Researcher: The target is bacterial dihydrofolate reductase: MTQPRITLIAAVSENGVIGRDLDMPWKLSTDLKRFKALTMGKPMIMGRKTFESIGKPLPGRETIVLTRDGAFSAEGVHVAHTWEEAVAKGEELAGKAGADAVAVAGGAEIYALALPHVQTLFLTQVHTALEGDAVFPSFDRSQFREVKREDHPQGPDDEHPFTFIDLERRR

The starting binder is a nanobody: QVQLQESGGGLVQAGGSLRLSCAASGSISSYNILGWYRQAPGKQRELVAVIIGDRIKYADSVKGRFTISRDNAKNTVYLQMDSLRPEDTAVYYCNARRPLDPDEDYWGQGTQVTVSS

Where does it sit?

Modeller: Its CDR3 loop lies against target L32, F35, I54 and L58 and forms salt bridges with target K27, K36 and K56. CDR2 meets the target loop around D23 and P25, and CDR1 touches target S53. Numbering is sequential along each chain. Every structure and binding outcome here is computed, and none is measured.

Researcher: Which way do the binder swaps K57->M, R98->E and E104->Y shift affinity?

Modeller: Downward; predicted affinity drops sharply. M57 rests on target P25. E98 pairs with target K56, but R98's hydrogen bond to the target I54 backbone goes, as does E104's salt bridge to K56. The new charge pair apparently cannot cover the losses.

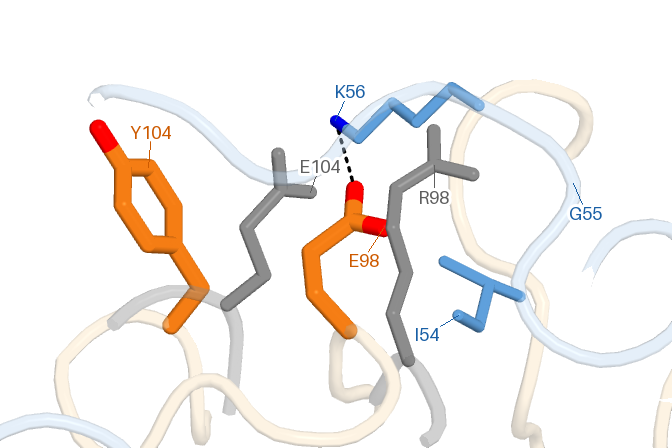
R98->E and E104->Y near target I54, G55 and K56, with old side chains gray, new ones orange and target residues blue. Dashes in these pictures mark polar contacts in a single prediction; only those that persist from model to model count as bonds in the text.

Researcher: Tell me whether R97->A with D101->F affects binding.

Modeller: It seems to: predicted binding weakens greatly. R97 lay against target K27 and D101 against target L58. The new design has no reliable placement, so I cannot separate the two swaps.

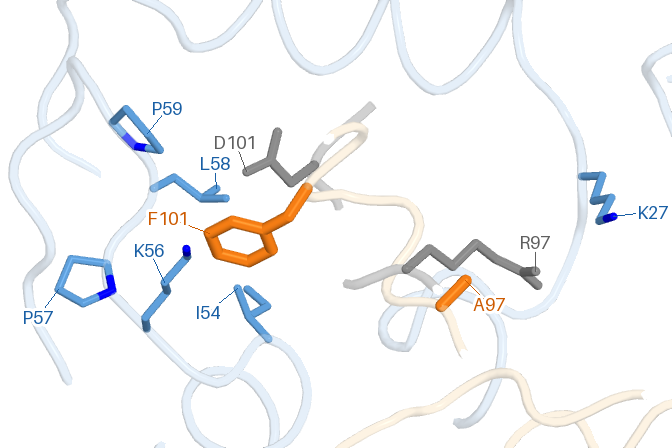
D101->F and R97->A near target K27, K56 and L58.

Researcher: Should P99->E, D101->N and D105->E count as a gain of binding?

Modeller: No, a large loss is predicted, and the pose is uncertain. P99 sat on target S53 and I54, where a charge may be unwelcome, but D101 and D105, the partner of target K27, change too.

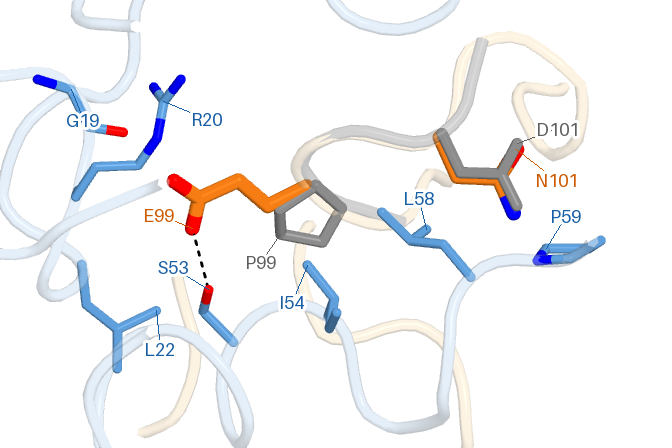
P99->E and D101->N near target S53, I54 and L58.

Researcher: Predict the direction for R98->W, L100->Y and E104->Q.

Modeller: Steeply downward in predicted affinity, with no trustworthy pose. L100 nestled against target R20, F35 and I54, where tyrosine may be too bulky. Glutamine also lacks the charge that paired E104 with target K56.

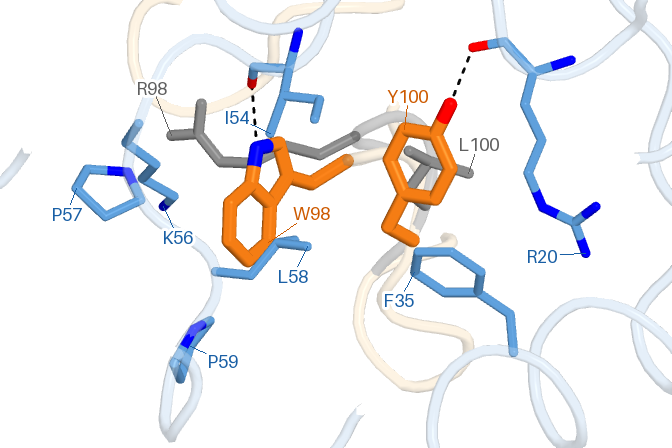
L100->Y and R98->W near target R20, F35, I54 and K56.

Researcher: Do K57->R and P102->I affect binding?

Modeller: They seem to: predicted binding improves, making this the running best. K57 only grazed the target, whereas R57 hydrogen-bonds to the target P25 backbone and pairs with target E159. I102 keeps proline's contacts with target L32, K33 and K36 and adds S29. Arginine's reach and isoleucine's nonpolar bulk could both contribute.

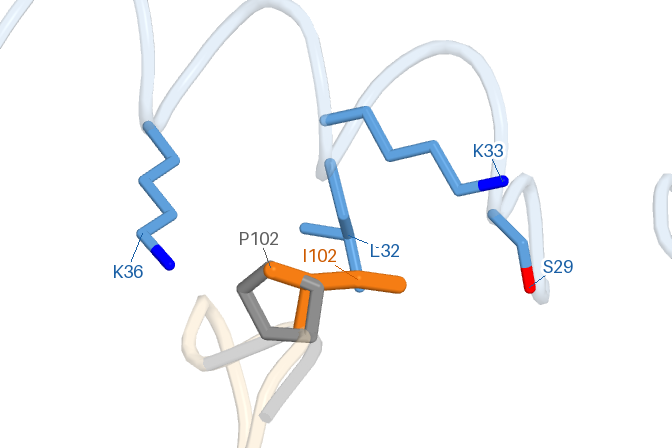
P102->I near target S29, L32, K33 and K36.

Researcher: Is N32->A, N95->S and I102->S a gain-of-binding variant?

Modeller: No, it is predicted to lose heavily, and its placement is unresolved. N32 touched target S53, and N95 only brushed target K27. Shrinking I102 to serine plausibly empties the patch at target L32, though that swap isn't isolated.

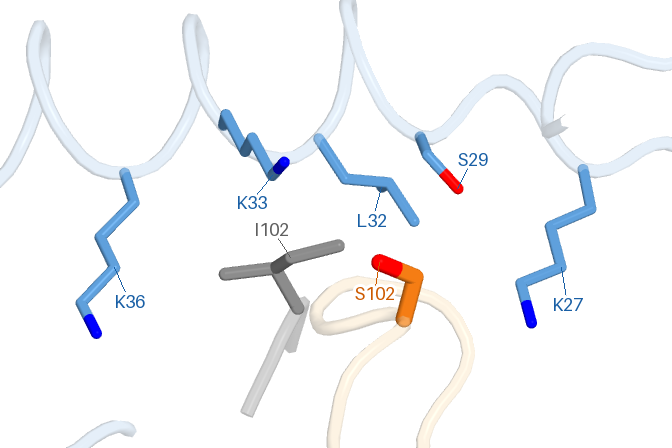
I102->S near target S29, L32, K33 and K36.

Researcher: Which way does affinity move with N32->S, N95->L and P99->R?

Modeller: Far downward, the prediction says, without a dependable pose. Position 99 again puts a charge by target S53 and I54. That may be the trouble, but the other swaps could also matter.

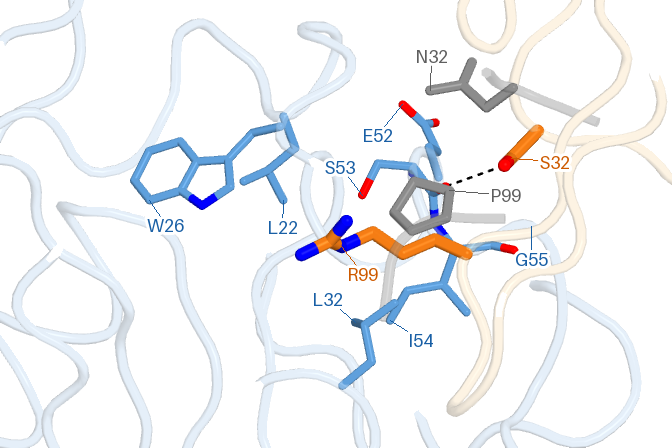
P99->R and N32->S near target L22, S53 and I54.

Researcher: Tell me whether R55->K with R98->W changes binding.

Modeller: It seems to: modelled binding weakens. R55 paired with target D23, while K55 holds no lasting contact despite its matching charge. W98 lies across target I54, G55 and K56 but loses the backbone hydrogen bond. Both arginines may supply bonds their replacements miss.

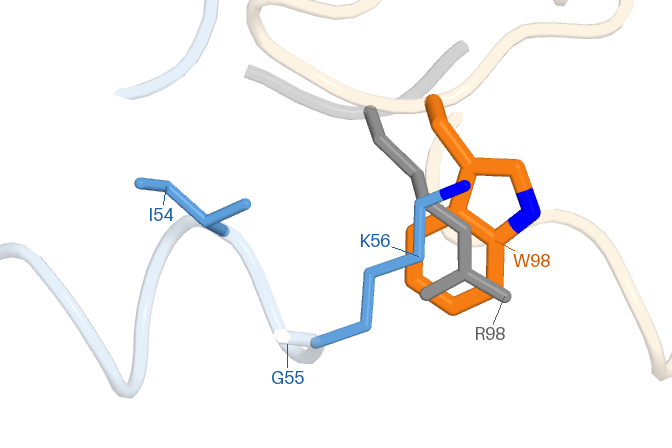
R98->W near target I54, G55 and K56.

Researcher: Should I52->M with P99->L be considered a gain?

Modeller: No, predicted binding is about neutral, so the running best stands. Position 52 trades target D23 for L22 and P25, and L99 touches target S53 and I54 as proline did. Elsewhere, binder D101 loses a salt bridge to target K56, perhaps offsetting any benefit.

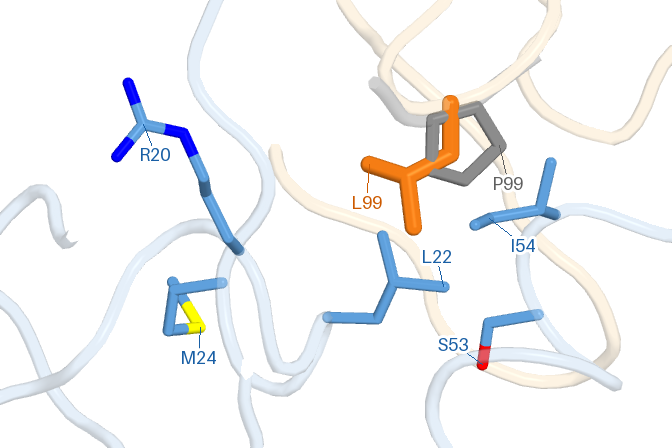
P99->L near target L22, S53 and I54.

Researcher: Predict the shift for R97->M alone.

Modeller: Downward; affinity likely drops a long way, and no convincing pose emerges. R97 lay against target K27. Methionine is also long, so arginine's charged tip probably matters, though that contact doesn't explain why.

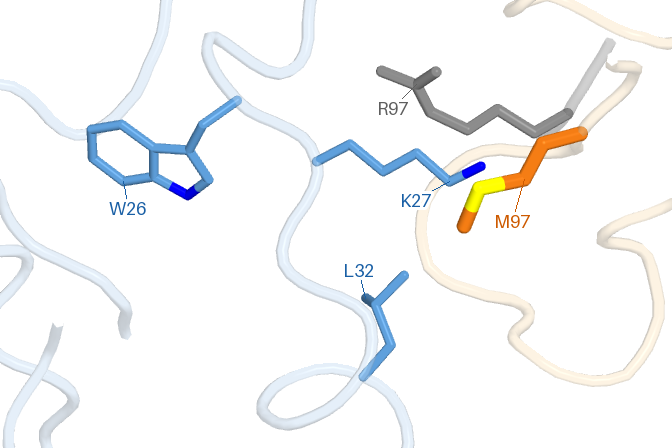
R97->M near target W26, K27 and L32.

Researcher: Does N32->D affect binding?

Modeller: It appears to: predicted binding weakens. N32 rested on target S53, whereas D32 only skims S53 and E52, perhaps repelled by that glutamate. The binder also loses the contacts of P99 with target I54 and D101 with target K56.

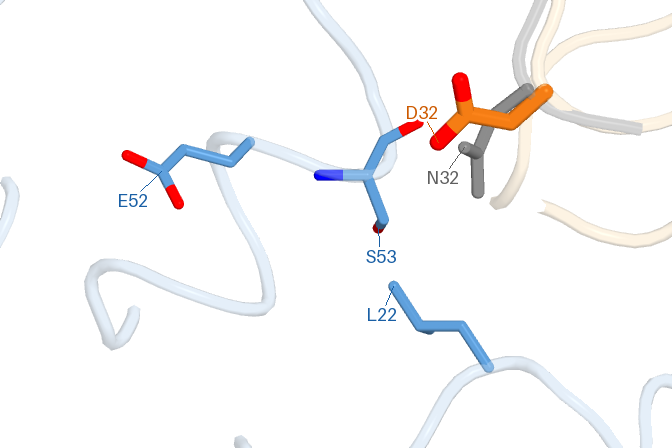
N32->D near target E52 and S53.

Researcher: Do N32->Y, I52->M and D54->G make a gain-of-binding variant?

Modeller: Yes, a gain is predicted, and this becomes the running best. M52 moves from target D23 to L22, a natural nonpolar partner. Neither Y32 nor G54 keeps a steady contact, but binder Y31 now lies on target I54 and G55, and binder L47 on target E159. The benefit may be indirect, and no single swap can claim it.

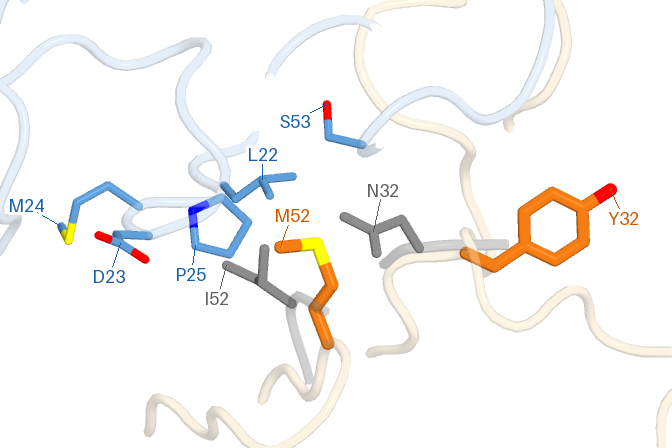
I52->M and N32->Y near target L22, D23 and S53.

Researcher: In which direction does D105->N shift affinity?

Modeller: Downward; affinity likely drops. The salt bridge with target K27 fades to a glancing touch. Asparagine is nearly aspartate's size, so the missing charge is the probable cause.

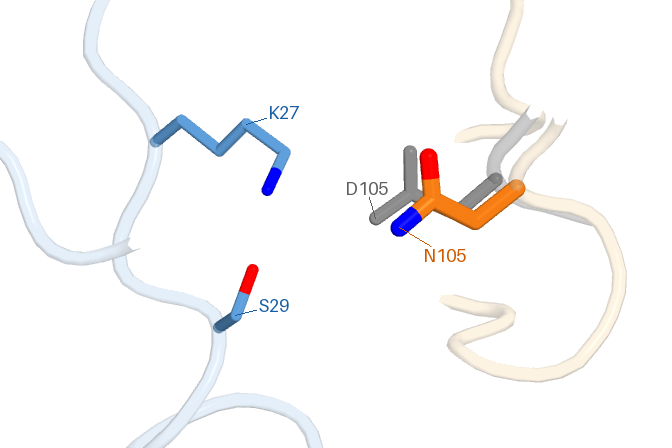
D105->N near target K27 and S29.

Researcher: Tell me whether Y31->H, I33->L and D105->L affect binding.

Modeller: They seem to: predicted binding weakens. H31 keeps target I54 and G55 and hydrogen-bonds to the E52 backbone, while position 33 slides from target P25 to M24. L105 cannot pair with target K27, echoing the previous design, and binder R57 loses its bridge to target E159.

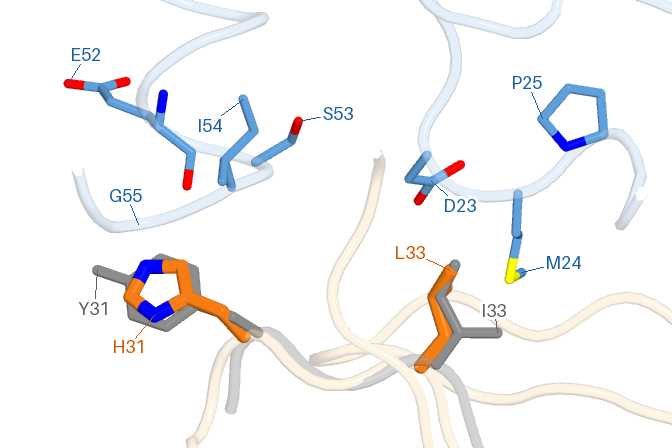
Y31->H and I33->L near target M24, P25, E52 and I54.

Researcher: Should P99->L alone be considered a gain?

Modeller: Yes, it is predicted to gain binding and becomes the running best. Proline here touched only target S53; leucine also reaches P25 and I54, and binder V50 picks up target M24. Leucine seems to fill a nonpolar gap. Alongside I52->M in an earlier design it was neutral, so its value probably depends on its surroundings.

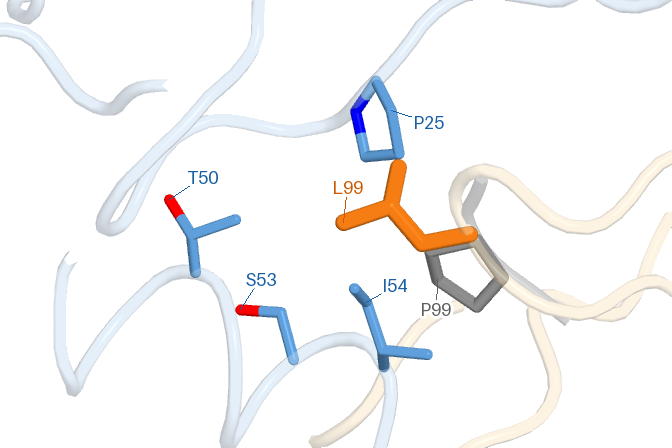
P99->L near target P25, S53 and I54.

Researcher: Predict the direction for Y31->R.

Modeller: Downward; affinity likely falls. R31 hydrogen-bonds to the target E52 backbone and keeps G55, but gives up I54. Histidine made the same bond in another weaker design, so tyrosine's broad ring may be worth more.

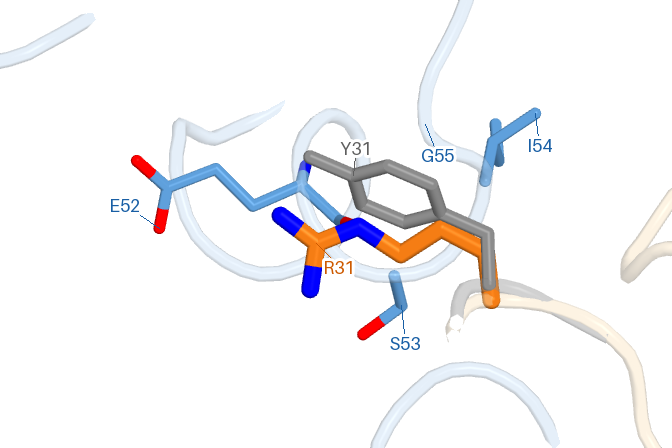
Y31->R near target E52, I54 and G55.

Researcher: Which design is best overall?

Modeller: The one carrying N32->Y, I52->M, D54->G, K57->R, P99->L and P102->I. It is predicted to bind far better than the start, with a confident interface: QVQLQESGGGLVQAGGSLRLSCAASGSISSYYILGWYRQAPGKQRELVAVIMGGRIRYADSVKGRFTISRDNAKNTVYLQMDSLRPEDTAVYYCNARRLLDIDEDYWGQGTQVTVSS

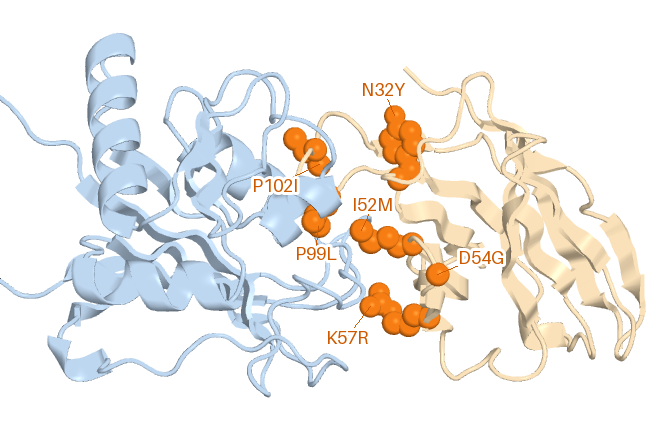
The whole final complex, target pale blue and binder pale orange, with side chains that differ from the start as orange spheres.

Researcher: What does this target want from a binder?

Modeller: The predictions favor a nonpolar core ringed by charge pairs. Binder L99, L100 and I102 cover target P25, I54, F35 and L32, with M52 on target M24 and P25, and Y31 over target I54 and G55. Acidic residues face the target's lysines: D105 at K27, D103 at K36, and D101 and E104 at K56. Binder R55 and R57 pair with target D23 and E159, R98 bonds to the target I54 backbone, and R97 lies against target K27.

The clearest things to avoid, from single swaps, are methionine at binder position 97, loss of charge at 105, aspartate at 32 and arginine at 31. Charges at 99, tyrosine at 100, serine at 102 and replacements for R98 also look unfavorable, though they appear only alongside other swaps.